The target is a NUDIX domain-containing protein from a Geodermatophilaceae bacterium.

Target sequence: MTWAGVPAAPPRPWRLSARLLLVDADERILLVPVTDDGLSWWDLPGGGVEPGETTVEAAVRETLEETGYAVPAALVGAPCWTGEVVFRWLGAWHWSRQVVHLARVRVLPEPVALMLTEEEIATHGRACWYSVPGIVSQRLVVAPFHDPVVWTRLLRGEPVDGGLVRWSAARPS

Starting nanobody, numbered sequentially along the chain: EVQLVESGGGLVQTGDSLRLSCAASGSTSNILMMAWFRQAPGKQRELVARVLRSGSTAYADFAKVRFTISRDTAKQTVYLQMSSLRPEDTAVYYCAVITTSDFYWGQGTQVTVSS

Folding the sequences together gives this model.
């Protein structure tokens, strides 16, 4: 399938992003619903790495800000998925080097109030827990990857190099 | 472990200013974020403002114009300067500190804004 509207030359990766694959005791994954330009999908919590942050610190901070869950950095493992993701957001094309860390938790306190930016208030909804069978059966579109084989491998502890990902919430016809 | 002591709350009138302070002590070298939250009766605790270790700040919409968060790293103290206070700002204000290992709440300080 062709990806109409992608820039003629890919922009250089200039932004590092970190995300958290947060897994509870029932093997459910925390996802954040997102809406932009009439499309809806689900993200792993995460965002840009700030100056002076490690990718672990950014993943923990962004998870707290977007979902209200405070996850100790000590529970966050090595990167389980890495890739370069090209996607459309708020009317523009973005190129992001993304690092996903796995964290397994048994008990989390109730989430605190969210710390969303103005953009995120307009685009983000309440996070929900989904099992991988639930993602498949409900046909959820998930960023940065939605292939159930990838989810299964990551939950088994198998690191994945995603390479270049041209991600879109709109399925090609 | 981190211990938090808030101060500066009180009863004020509409239009007044207040400055809240929160001093952090103990194992403070691992602090990633310092924040102020508030909770009005019958409502959920909500973010007011936060400051990252980098100095980057973010504010809730209601706070953007009227409130300023700042940090004194030498004293490990975070401040919330509140101006143009309104009755809807009446709440218990909580200091919060996020470290690499834990999330800590202060005991809270009451702010009451009369008409």
């Amino acid at each position: 399938m062709t990806w109409a509207g992608v820039p003629a030359a890919p922009p250089r990766p200039w932004r590092l992003s970190a995300r958290l694959l947060l897994v509870d005791a029932d093997e459910r994954i925390l996802l954040v619903p997102v809406t932009d330009d009439g499309l809806s999908w689900w993200d792993l919590p995460g965002g840009g790495v700030e100056p002076g942050e490690t990718t672990v610190e950014a993943a923990v901070r962004e998870t707290l800000e977007e979902t209200g869950y405070a996850v100790p950095a000590a529970l966050v493992g090595a990167p389980c998925w890495t890739g370069e993701v090209v996607f459309r957001w708020l009317g523009a094309w973005h190129w992001s080097r993304q690092v996903v860390h796995l964290a397994r938790v048994r008990v989390l306190p109730e989430p605190v109030a969210l710390m969303l930016t103005e953009e995120e208030i307009a685009t983000h909804g309440r996070a929900c827990w989904y099992s991988v069978p639930g993602i498949v059966s409900q046909r959820l579109v998930v960023a940065p990857f939605h292939d159930p084989v990838v989810w299964t491998r990551l939950l088994r502890g198998e690191p994945v190099d995603g390479g270049l990902v041209r991600w879109s919430a709109a399925r090609p016809s | 472990e981190v211990q938090l002591v808030e101060s500066g709350g009180g009863l004020v009138q509409t239009g007044d200013s207040l400055r809240l302070s929160c001093a952090a002590s103990g194992s403070t070298s691992n602090i990633l974020m310092m924040a102020w939250f508030r909770q009005a009766p019958g409502k959920q605790r909500e973010l007011v403002a936060r400051v990252l270790r980098s100095g980057s700040t973010a504010y809730a919409d209601f706070a953007k114009v009227r409130f300023t968060i700042s940090r004194d790293t030498a004293k490990q103290t975070v401040y919330l300067q509140m101006s143009s206070l309104r009755p809807e700002d009446t709440a218990v204000y909580y200091c919060a500190v996020i470290t690499t290992s834990d999330f800590y709440w202060g005991q809270g300080t009451q702010v009451t804004v009369s008409s």

All structures and outcomes here are computed predictions rather than measurements, and real binding may differ.

Consider M33L, in CDR1 of the binder. The starting design has no reliable placement on the target, so M33 has no assignable contacts. Relative to that design, predicted affinity is raised. L33 rests against target E65 and M115, and the branched, less flexible leucine may fit between them more readily than methionine. This variant becomes the parent sequence.

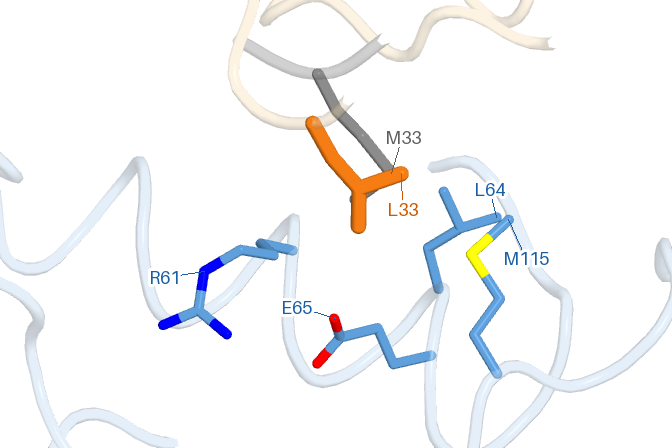
M33L beside target R61, L64, E65 and M115, with the old side chain in gray, the new one in orange and target residues in blue. Here and below, any dashes link polar atoms that lie close in one sampled model; the text follows the consensus of the predictions, so the two can differ.

F103L replaces a CDR3 phenylalanine that touches target L64, V112 and M115. If it is made, the binder is expected to bind better. L103 keeps only the contact with V112, so the contacts do not explain the gain. The replacement is carried forward.

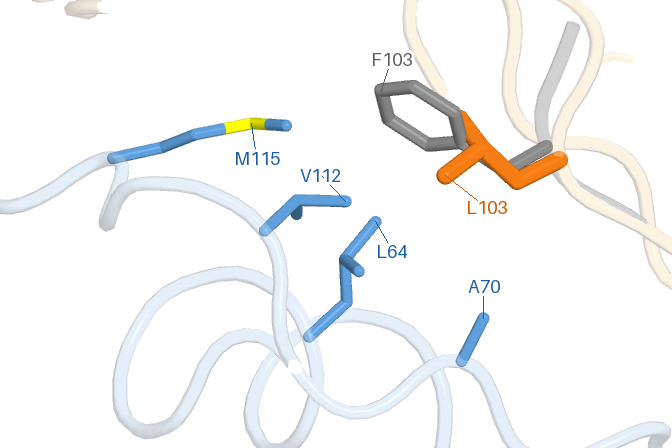
F103L with target L64, A70, V112 and M115.

I98L changes a CDR3 isoleucine that lies against target L64. Computed against the parent sequence, the outcome is strongly positive for binding. L98 reaches target R61 as well as L64, while binder T100 gains contact with target A73 and binder L103 with target L64. Moving the branch one carbon away from the backbone probably lets the loop settle more closely on the target. L98 joins L33 and L103 in the parent sequence.

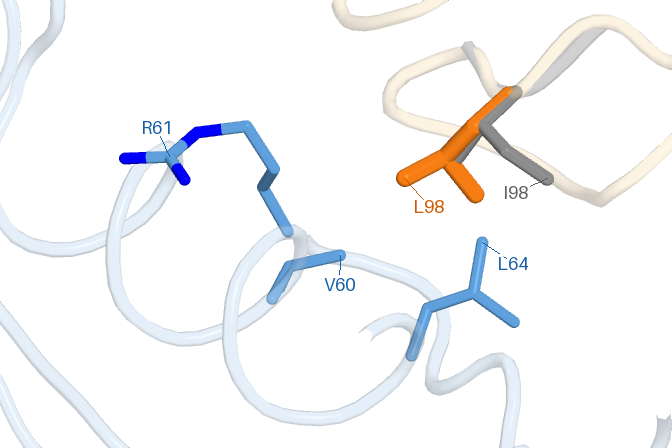
I98L with target V60, R61 and L64.

S56A removes the hydroxyl from a CDR2 serine that only grazes target E50. With it, the modelled binder appears to bind just as tightly. Alanine is equally peripheral, which suggests that the hydroxyl contributes little. The parent sequence keeps S56.

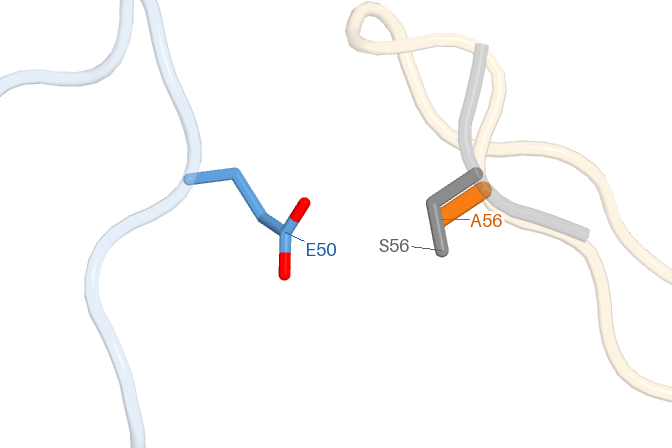
S56A with target E50.

L98V shortens the CDR3 leucine that spans target R61 and L64. The predicted binding outlook is negative. V98 touches only L64. Binder L33 picks up target R61, but binder T100, L103 and W105 lose their contacts with target A73, L64 and V112, respectively. Valine, like isoleucine, branches next to the backbone and seems to lack the shape that seats this loop. L98 stays.

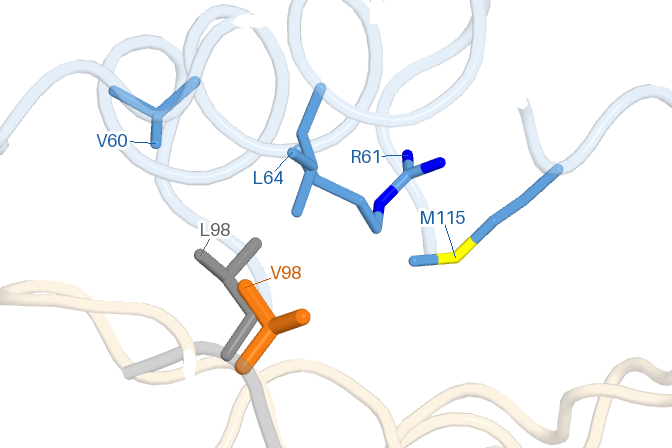
L98V with target V60, R61, L64 and M115.

L33F puts an aromatic ring where the CDR1 leucine meets target E65 and M115. The variant's predicted affinity decreases sharply. F33 touches target R61, L64 and M115, but not E65. Binder R50 loses its packing against M115 and sits near the positive charge of target R61. The ring probably crowds the site and leaves R50 in a repulsive position, and the variant is dropped.

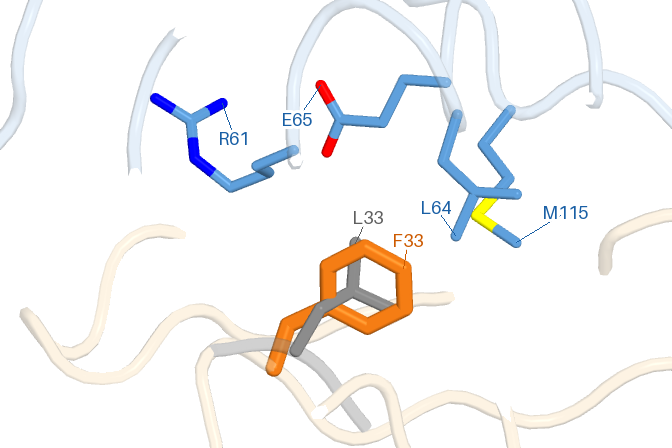
L33F with target R61, L64, E65 and M115.

Consider L32I, at a CDR1 leucine that leans on target E57. Relative to the parent sequence, computed affinity is essentially neither raised nor lowered. I32 touches target E57 and R61, binder L33 also reaches R61, and binder S54 meets target P51. The site seems to accept either isomer, and the added contacts bring no evident benefit. L32 is retained.

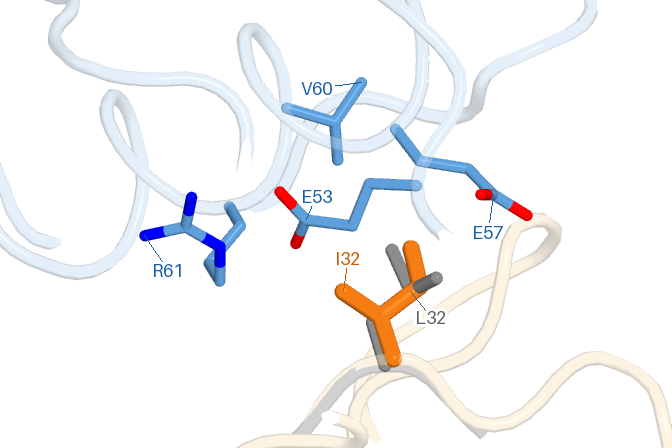
L32I with target E53, E57, V60 and R61.

L32Y exchanges the same leucine, in contact with target E57, for tyrosine. If it is made, the binder is predicted to bind much worse. Y32 touches target E57 and R61, as isoleucine does, but binder T100 loses its packing against target A73. The bulkier ring may disturb the seating of CDR3, and the replacement is not kept.

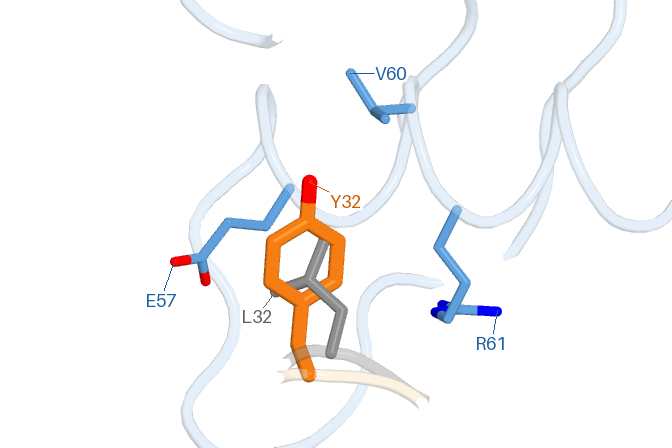
L32Y with target E57, V60 and R61.

R53K alters a CDR2 arginine that forms a salt bridge with target E57 and a hydrogen bond to the backbone of target G52. The computed outcome against the parent sequence is flat for binding. Lysine preserves both interactions, as its positive charge would suggest, and also touches target E53, while binder S54 gains target P51. The parent sequence is unchanged.

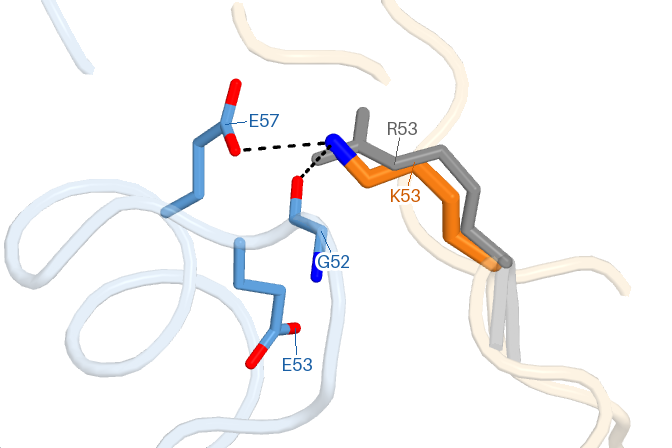
R53K with target G52, E53 and E57.

R53G removes that side chain, which links the binder to target G52 and E57, altogether. In the prediction, the binder appears to hold the target about as tightly. G53 makes no consistent contact with the target. The arginine's polar bonds therefore seem to add little net benefit, perhaps because water satisfies the same groups almost as well. R53 remains.

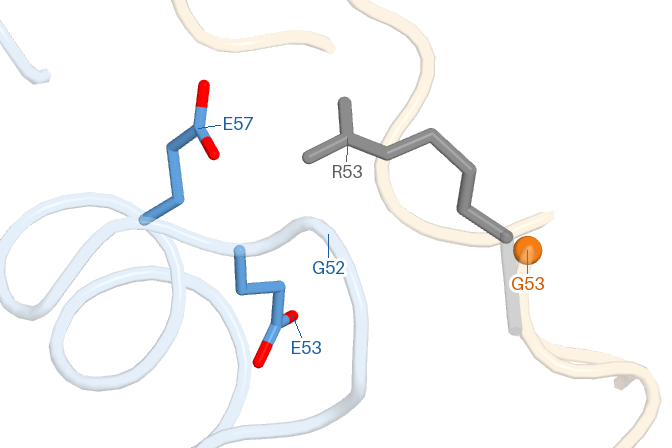
R53G with target G52, E53 and E57.

L103F restores the original phenylalanine where the CDR3 leucine now touches target L64 and V112. The modelled binding outlook is neutral. F103 keeps both contacts and adds target M115. Leucine's earlier advantage arose with isoleucine at binder position 98, so the preference here may depend on that neighbor. The parent sequence keeps L103.

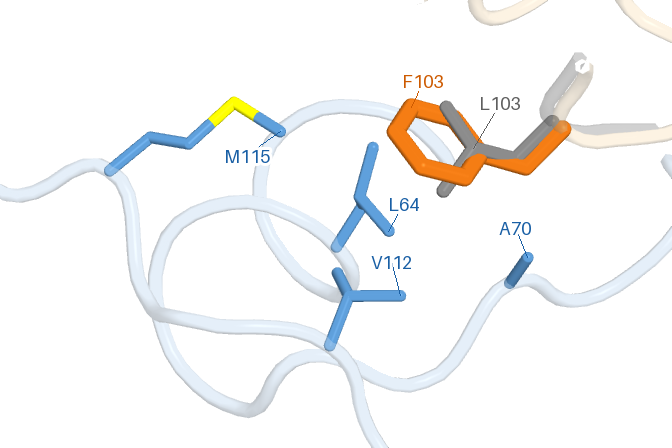
L103F with target L64, A70, V112 and M115.

S54H enlarges a CDR2 serine that rests on target E50 and hydrogen-bonds to it. The variant's predicted affinity is maintained. Histidine makes the same interactions and extends to target P51. Either polar side chain seems able to serve the glutamate, and S54 stays.

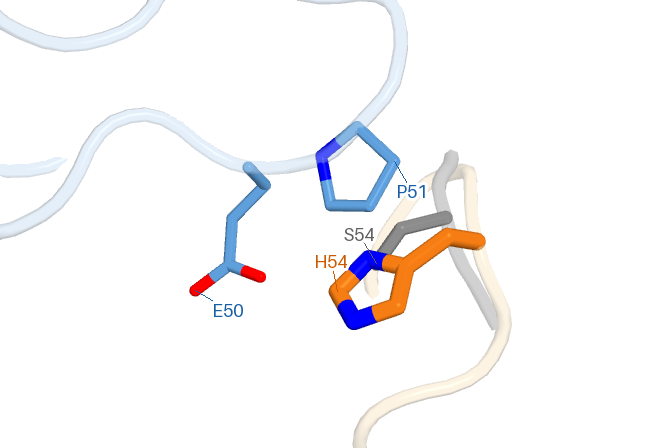
S54H with target E50 and P51.

Consider S101Q, at a CDR3 serine that just brushes target P72. Expected affinity is about level with that of the parent sequence. Glutamine engages P72 no more firmly despite its length, probably because the position largely faces solvent. It is not carried forward.

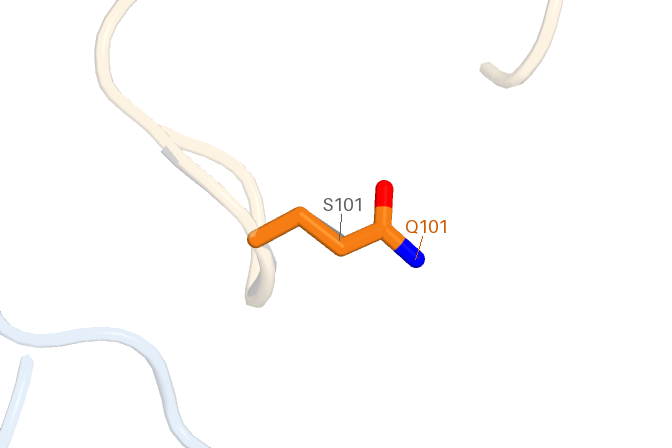
S101Q, with no target residue near enough to be drawn.

S101T adds a methyl group to the same serine at the fringe of target P72. If it is made, the binder is predicted to bind equally well. The contact remains marginal, again suggesting that this side chain has little role at the interface. S101 is retained.

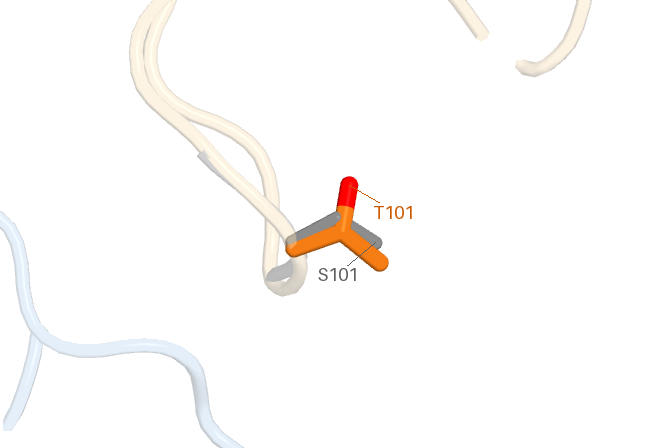
S101T, with no target residue close enough to show.

L98W places tryptophan where the CDR3 leucine contacts target R61 and L64. Computed against the parent sequence, the outcome is negative for binding. W98 spreads over target V60, L64, A70 and V71 but gives up R61, and binder T100 no longer packs against target A73. Isoleucine and valine lack these same two contacts, which suggests that leucine's shape matters more than added hydrophobic surface. The variant is set aside.

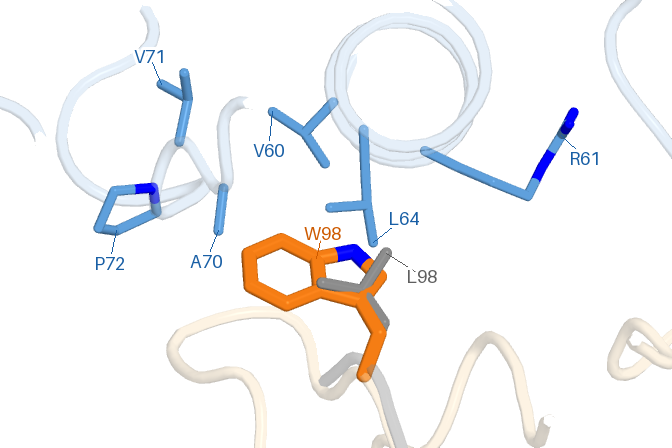
L98W with target V60, R61, L64, A70, V71 and P72.

The best design overall is M33L+I98L+F103L, which has a confidently modelled interface and is predicted to bind far better than the starting nanobody.

Final sequence: EVQLVESGGGLVQTGDSLRLSCAASGSTSNILLMAWFRQAPGKQRELVARVLRSGSTAYADFAKVRFTISRDTAKQTVYLQMSSLRPEDTAVYYCAVLTTSDLYWGQGTQVTVSS

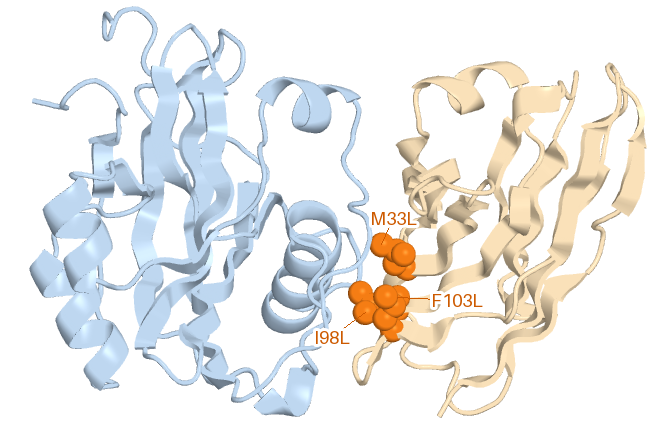
The final complex, with the target in pale blue, the binder in pale orange and the side chains of M33L+I98L+F103L as orange spheres.

On this target, the predictions favor medium-sized aliphatic side chains against the helix bearing E57, R61, L64 and E65, whose charged residues also offer carbon stems for packing. Binder positions 98 and 33 do best with leucine among the residues tried, and position 32 takes leucine or isoleucine. Binder position 103, beside target L64 and V112, accepts leucine or phenylalanine once L98 is present. Binder T100 packs against target A73 and shares a backbone hydrogen bond with it. That packing appears with the largest predicted gain and vanishes in several of the losses, so it looks worth preserving.

Around this core, binder framework residues F37, L47 and W105 cover target V112, A113 and M115 between them, and binder L52 lies against target E50 and R61. Binder R50 and K64 form salt bridges with target E65 and E118, respectively. None of these positions is varied, so the case for their hydrophobic or positive side chains rests on modelled contacts alone. Binder positions 53, 54, 56 and 101 tolerate the replacements tried without improving.

The predictions disfavor the aromatic residues tried at binder positions 32, 33 and 98, branching next to the backbone at 98, and probably changes that bring binder R50 close to target R61. They favor a close fit of shape over additional contacts alone.